User: What is the target, and where does the binder sit?

Expert: It is a Tox-SHH domain-containing protein from Candidatus Nucleicultrix amoebiphila, possibly just one domain. The binder, a nanobody, is modelled against a mostly helical site.

User: Here is the target: MGEYRHTGGHHVHAKKAFEGHINYDPKKGFSISNEYMKSLGIDHLKVTSTQRRLFGELAKSGKPNTLKEHTRIAVESLVSGGEGKLTYNQARNIVSKSLKSLKAANVKTPTTIPWNS
And the starting nanobody: QVQLVESGGGLVQPGGSLRLSCAASRSISDVDYVGWYRQAPGKERESVASHTLFGTINYADSVKGRFTISRDNAKNTVYLQMNSLKPEDTAVYYCTTKSIDEEPSSWGQGTQVTVSS

The predicted pose of the binder on its target:
């Protein structure tokens, strides 16, 4: 786990959420490598599919587009999309590192809801 | 900061049913995780059932098909329906909630369930 430029794989907070943010660099986005997900038996496509579904629900909900909501979605995408291979606490710990990375870069607000035309 | 009070425990014969309730002091509609744990004498506390904000439910293998977690946000209450009870279900049952942006977790005082002839 670490910056995308070193790990590749899955951005824990969806990178499209921050398109156009002056402080956001997707290459520095906190990410999980494909090797790490495979070692846990996690299908990266199911994690991303869960993210897309949950962002669609956020767009329909009328809730504000906040970093808190994106953080909730990041945790749930690992729990549900990971099919129980990560406990809630394990997923929360991974997402906490991603949140800390965003805050350290002064990326405090998403610019868009991903996959929402 | 959420205060939790468990109730509904008691003495029941094998094969019987109980419904545990966990009353929260304030709204639980925005908590990220609700869960039931249990602790038998001389054993460590174990997760029994959990329910995320997005509807993901997990059960311990030992209770699958027999226990059902639910919550009623309007009543600020979490339930555990326990059917086909066995002597090994004897324990103190605890309710907990977790939020993505708050620590520590909230816990109740517990309710005793005893399954005996």
């Amino acid at each position: 786990m670490g910056e995308y430029r070193h790990t590749g794989g899955h951005h824990v907070h969806a990178k499209k959420a921050f398109e156009g943010h002056i402080n956001y660099d997707p290459k520095k986005g906190f990410s999980i490598s494909n090797e790490y997900m495979k070692s846990l038996g996690i299908d990266h496509l199911k994690v991303t599919s869960t993210q897309r579904r949950l962002f669609g629900e956020l767009a329909k909900s009328g809730k504000p587009n906040t970093l808190k909501e994106h953080t909730r979605i990041a945790v749930e995408s690992l729990v549900s999309g990971g099919e129980g291979k990560l406990t809630y606490n394990q997923a929360r710990n991974i997402v906490s590192k991603s949140l800390k990375s965003l805050k350290a870069a002064n990326v405090k607000t998403p610019t868009t809801i991903p996959w929402n035309s | 900061q959420v205060q939790l009070v468990e109730s509904g425990g008691g003495l029941v014969q094998p094969g019987g049913s109980l419904r545990l309730s966990c009353a929260a002091s304030r709204s639980i509609s925005d908590v990220d995780y609700v869960g039931w744990y249990r602790q038998a004498p001389g054993k460590e506390r174990e997760s029994v059932a959990s329910h995320t904000l997005f509807g993901t439910i997990n059960y311990a293998d030992s209770v699958k098909g027999r226990f059902t977690i639910s919550r009623d946000n309007a009543k600020n209450t979490v339930y555990l329906q326990m059917n086909s009870l066995k002597p090994e279900d004897t324990a103190v049952y605890y309710c907990t909630t977790k939020s993505i942006d708050e620590e520590p977790s909230s816990w109740g005082q517990g309710t005793q369930v005893t399954v005996s002839s």
How do they meet?

Expert: All structures and binding outcomes here are predictions, untested by experiment. Numbering is sequential along each chain, with no antibody scheme. The nanobody's CDR1 loop meets target Arg72 and Tyr88, CDR2 surrounds target Glu76, and CDR3 reaches target Lys68 and Arg92. Each mutant edits the parent sequence, meaning the best nanobody so far.

User: What do D30Y and S99D do?

Expert: This mutant ranks far worse. In the parent sequence, Asp30 forms a salt bridge with target Arg72, and the Ser99 backbone hydrogen-bonds to target Arg92. Tyrosine removes a complementary charge, which may matter, but there is no reliable pose to inspect.

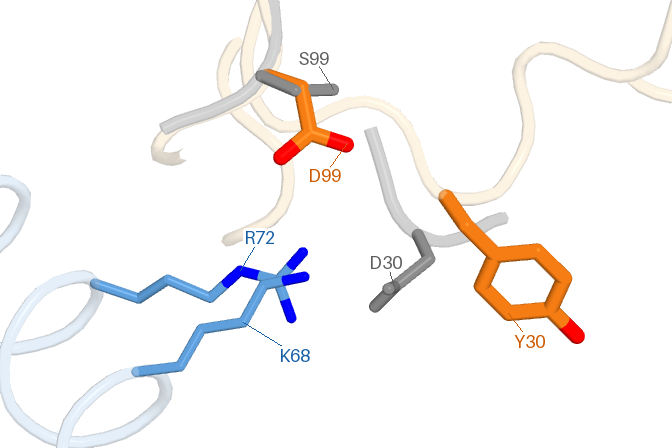
D30Y and S99D near target Lys68 and Arg72, with old side chains gray, new ones orange and target residues blue. The close-ups each come from a single predicted structure, whose polar contacts are dashed; the text goes by what most predictions agree on, which may be fewer bonds.

User: And D32S with I100L?

Expert: They are predicted to diminish binding sharply. Binder Asp32 pairs with target Arg72, while binder Ile100 rests against target Lys68, Thr71 and Arg92. Serine lacks the charge and leucine branches differently, so either could explain why the mutant cannot be placed confidently.

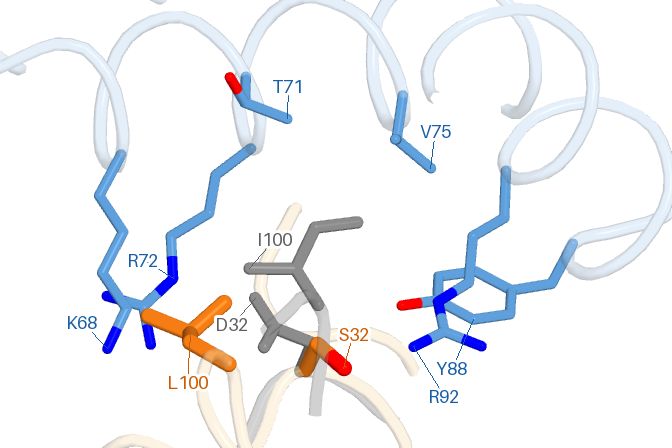
D32S and I100L laid onto the parent's pose, near target Thr71, Arg72 and Arg92.

User: What about D32E and T56A?

Expert: The pair ranks far worse, with no dependable pose. Glutamate keeps the charge facing target Arg72 but lengthens the side chain, and alanine removes the hydroxyl of binder Thr56, a hydrogen-bond partner of target Glu76. Their effects cannot be separated.

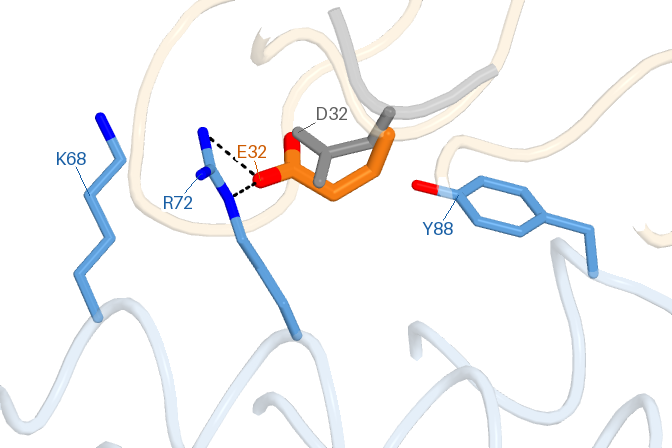
D32E beside target Lys68, Arg72 and Tyr88.

User: How do D30R and T52V fare?

Expert: They rank far worse, and the pose is uncertain. Arginine puts a positive charge where binder Asp30 pairs with target Arg72, plausibly causing repulsion. Valine resembles binder Thr52 in shape, but its side chain cannot hydrogen-bond to target Glu76.

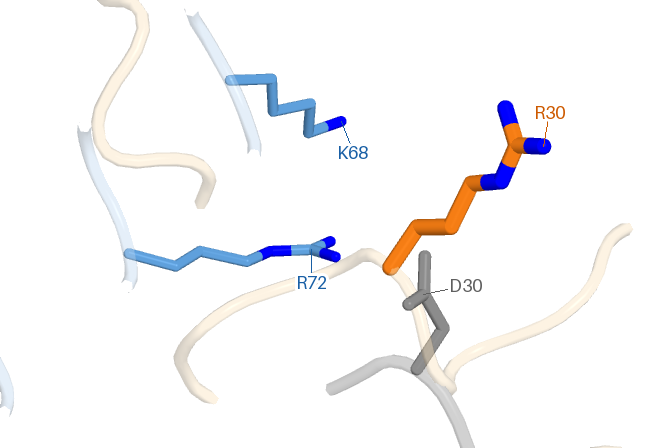
D30R near target Lys68 and Arg72.

User: What happens with I100V and S105E?

Expert: These CDR3 edits are predicted to boost binding, and both enter the parent sequence. The smaller Val100 keeps target Thr71 and trades Lys68 and Arg92 for Arg72 and Val75. Binder Ser105 has no consistent contact, whereas Glu105 forms a salt bridge with target Arg92. That new charge pair may help, though neither edit is tested alone.

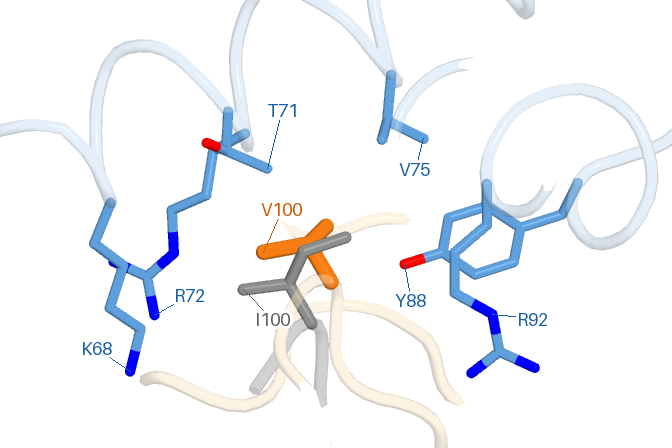
I100V among target Thr71, Arg72, Val75 and Arg92.

User: And L53S with K98A?

Expert: This mutant ranks better and becomes the parent sequence. Binder Leu53 leans on target Arg72, whereas Ser53 hydrogen-bonds to it. Binder Ala98 stays against target Arg92 but gives up the lysine's contacts with Tyr88 and Asn89. Removing a positive charge beside an arginine may be favorable. Elsewhere, binder Tyr37 and Glu102 gain hydrogen bonds to target Asn89 and Arg92, respectively, while binder Asp30 loses its backbone bond to Arg72.

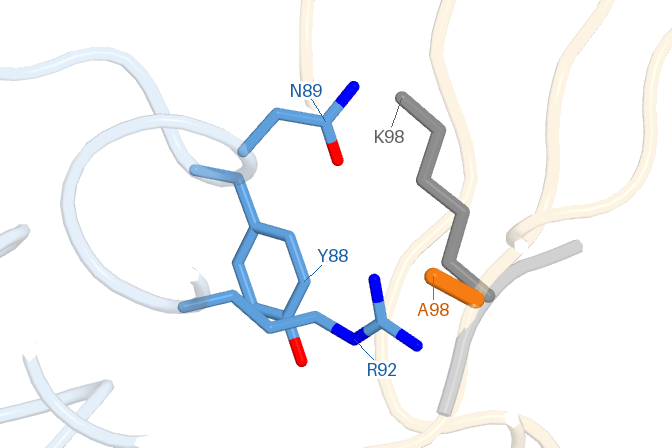
K98A beside target Tyr88, Asn89 and Arg92.

User: What do D32Q and Y33L do?

Expert: They are predicted to diminish binding greatly. Binder Gln32 hydrogen-bonds to the backbone of target Arg72 and touches Val75 and Tyr88, but the salt bridge is gone. Binder Leu33 still meets target Tyr88, without an aromatic ring. The added contacts apparently cannot replace the charge, the ring or both.

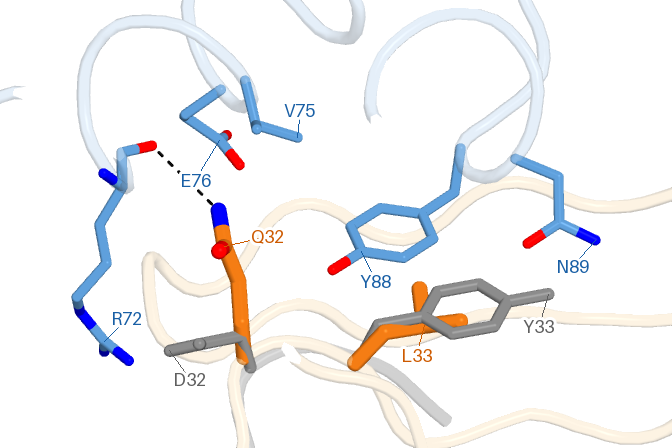
D32Q and Y33L near target Arg72, Val75 and Tyr88.

User: How about T52W and E102L?

Expert: The mutant ranks far worse. Binder Trp52 lies against target Glu76, Val79 and Tyr88 without threonine's hydrogen bond to Glu76, and binder Leu102 loses the backbone bond to target Arg92. The nanobody shifts, perhaps to accommodate the bulky ring, and its Phe54 leaves target Glu76 and picks up Glu57 and Leu58.

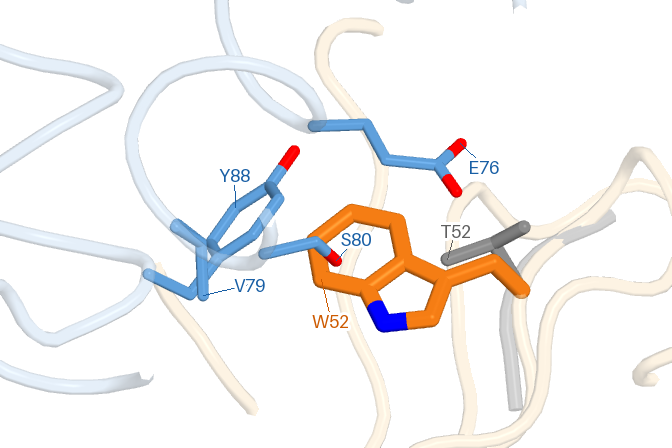
T52W near target Glu76, Val79 and Tyr88, with the old binder laid onto the new pose.

User: And S53L with N58A?

Expert: That ranks worse. Restoring binder Leu53 replaces the hydrogen bond to target Arg72 with a glancing contact, and Ala58 loses asparagine's faint touch on target Val79, Glu83 and Gly84. Binder Glu102 also loses its bond to target Arg92. A small polar residue may suit position 53 better.

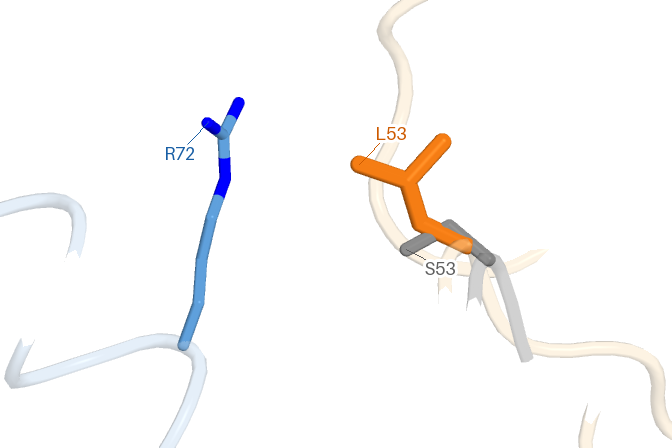
S53L beside target Arg72.

User: What comes of T52N and T56I?

Expert: Together they are predicted to diminish binding substantially. Binder Asn52 retains a hydrogen bond to target Glu76 but leaves Tyr88, while Ile56 merely rests against Glu76, which threonine hydrogen-bonds. A greasy group against a carboxylate is probably costly. Binder Ser53 and Tyr37 lose their hydrogen bonds to the target too.

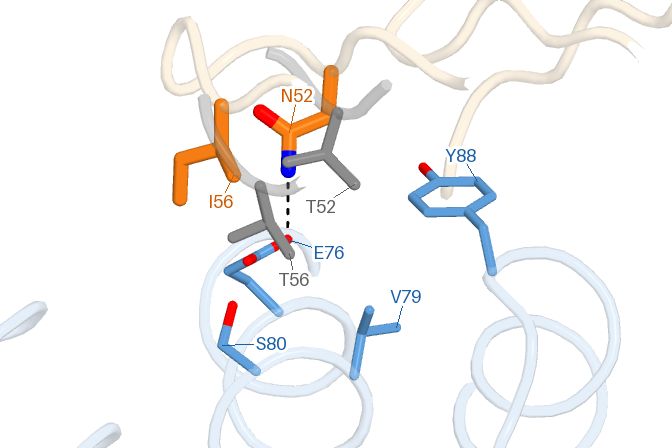
T52N and T56I near target Glu76, Ser80 and Tyr88.

User: What about F54P and V100T?

Expert: This mutant ranks far worse and has no trustworthy pose. In the parent sequence, Phe54 covers target Leu54, Arg72, Ile73 and Glu76. Proline removes that broad surface and constrains the backbone, while threonine brings a hydroxyl to valine's spot by target Val75. Either could disrupt packing.

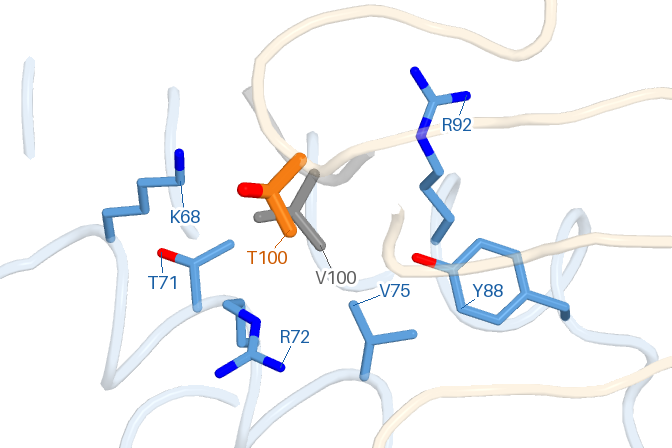
V100T laid onto the parent's pose, near target Thr71, Arg72 and Val75.

User: And D32Y with T52D?

Expert: Predicted binding diminishes steeply, and no clear pose emerges. Tyrosine cannot keep binder Asp32's salt bridge to target Arg72, and aspartate puts a negative charge where binder Thr52 bonds to target Glu76, which likely repels it.

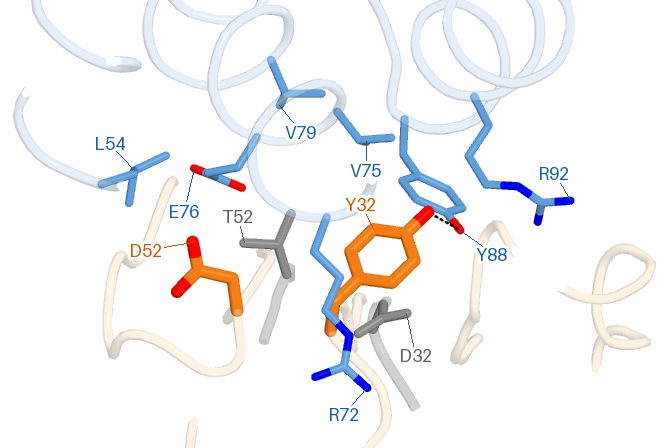
D32Y and T52D near target Arg72, Glu76 and Tyr88.

User: How do S53T and S99V fare?

Expert: They rank about the same, so the parent sequence stays. Binder Val99 preserves the bond to target Arg92, which comes from the backbone. Binder Thr53 loses serine's hydrogen bond to target Arg72, suggesting that this bond is dispensable.

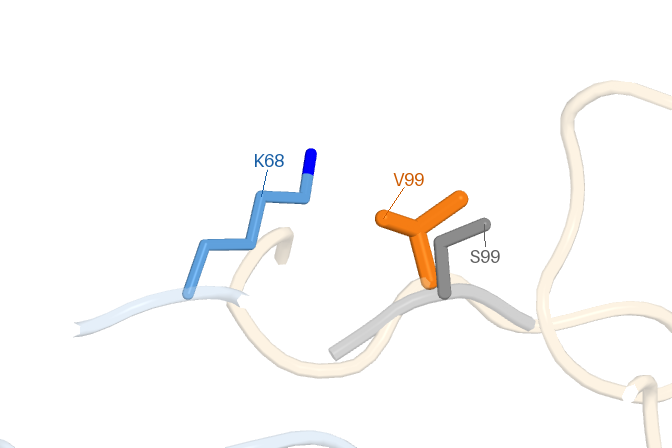
S99V with target Lys68.

User: What do N58Y and V100L do?

Expert: The mutant ranks far worse, without a reliable pose. Binder Asn58 only grazes the target around Gly84, while Val100 sits against target Thr71, Arg72 and Val75. Both edits add bulk, but these contacts do not explain the result.

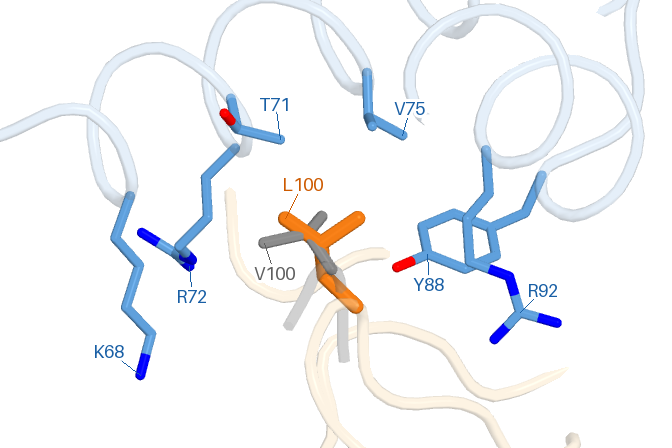
V100L among target Thr71, Arg72 and Val75.

User: And V100W with E103W?

Expert: The pair is predicted to boost binding and is carried forward. Binder Trp100 keeps target Thr71 and Arg72, trades Val75 for Lys68, and adds a backbone hydrogen bond to Tyr88. Where binder Glu103 only brushes target Arg92, Trp103 lies against Arg92 and Ser96 and hydrogen-bonds to Asn93. Broad rings can cover long lysine and arginine side chains, which may outweigh the lost bond between binder Tyr37 and target Asn89.

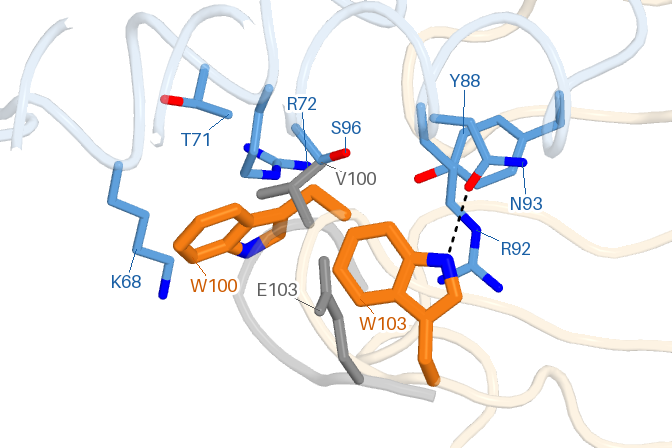
V100W and E103W near target Lys68, Tyr88, Arg92 and Asn93.

User: What happens with S99Y and W103I?

Expert: They rank far worse. Binder Tyr99 keeps the backbone bond to target Arg92, but Ile103 hardly reaches Arg92 and Asn93, and binder Trp100 loses its bond to target Tyr88. Losing the ring at 103 seems the likelier cause, though tyrosine may contribute.

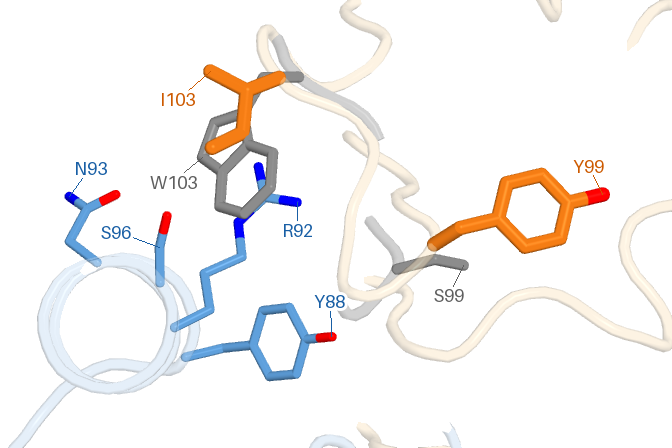
S99Y and W103I near target Arg92, Asn93 and Ser96.

User: How about T56R and W100Q?

Expert: These edits are predicted to diminish binding severely, leaving the pose unresolved. Binder Thr56 hydrogen-bonds to target Glu76 and Ser80, and arginine may be too long there despite its complementary charge. Glutamine removes the aromatic surface facing target Lys68, Thr71 and Arg72.

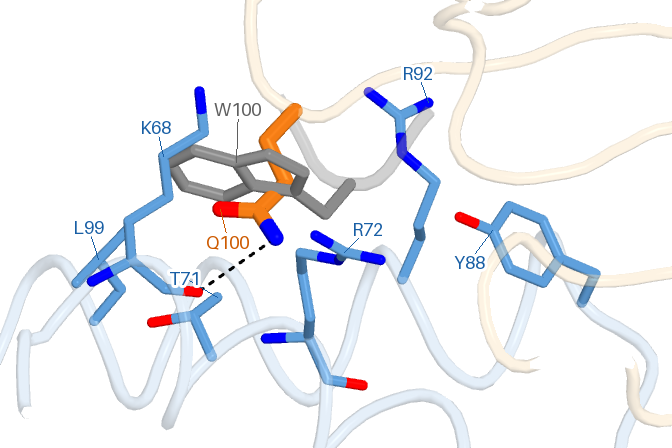
W100Q among target Lys68, Thr71 and Arg72.

User: Which design is best overall?

Expert: It carries L53S, K98A, I100W, E103W and S105E, ranks far better than the start, and has a confidently predicted interface.
Its sequence is: QVQLVESGGGLVQPGGSLRLSCAASRSISDVDYVGWYRQAPGKERESVASHTSFGTINYADSVKGRFTISRDNAKNTVYLQMNSLKPEDTAVYYCTTASWDEWPESWGQGTQVTVSS

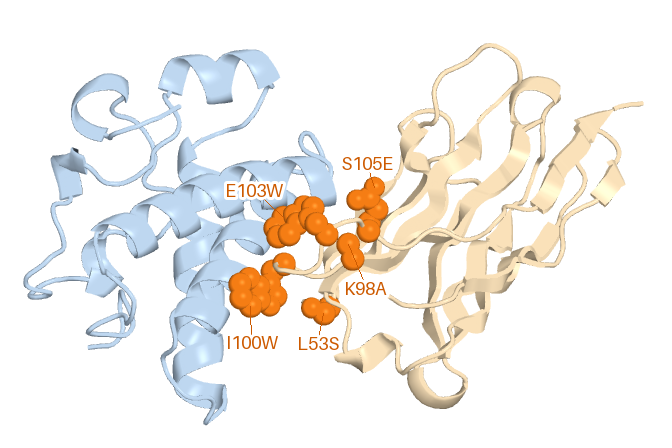
The final complex, with the target pale blue, the binder pale orange and side chains that differ from the start as orange spheres.

User: What does this target want from a binder?

Expert: The predictions favor acidic partners for its arginines: binder Asp32 for target Arg72, and binder Glu105 for target Arg92. Target Glu76 suits small hydrogen-bond donors, here binder Thr52 and Thr56. Aromatic binder residues supply much of the packing, with Tyr33 on target Tyr88, Phe54 by target Leu54 and Arg72, Trp100 by target Lys68 and Thr71, and Trp103 on target Arg92. Small residues fit binder positions 53 and 98, while 99 contributes through its backbone.

The predictions argue against replacing binder Asp32, trading away either threonine, or removing those rings. Size alone is a poor guide at binder position 100, where valine and tryptophan appear in improved mutants but leucine, threonine and glutamine appear in much poorer ones. Because the edits come in pairs, each single-position preference remains an inference.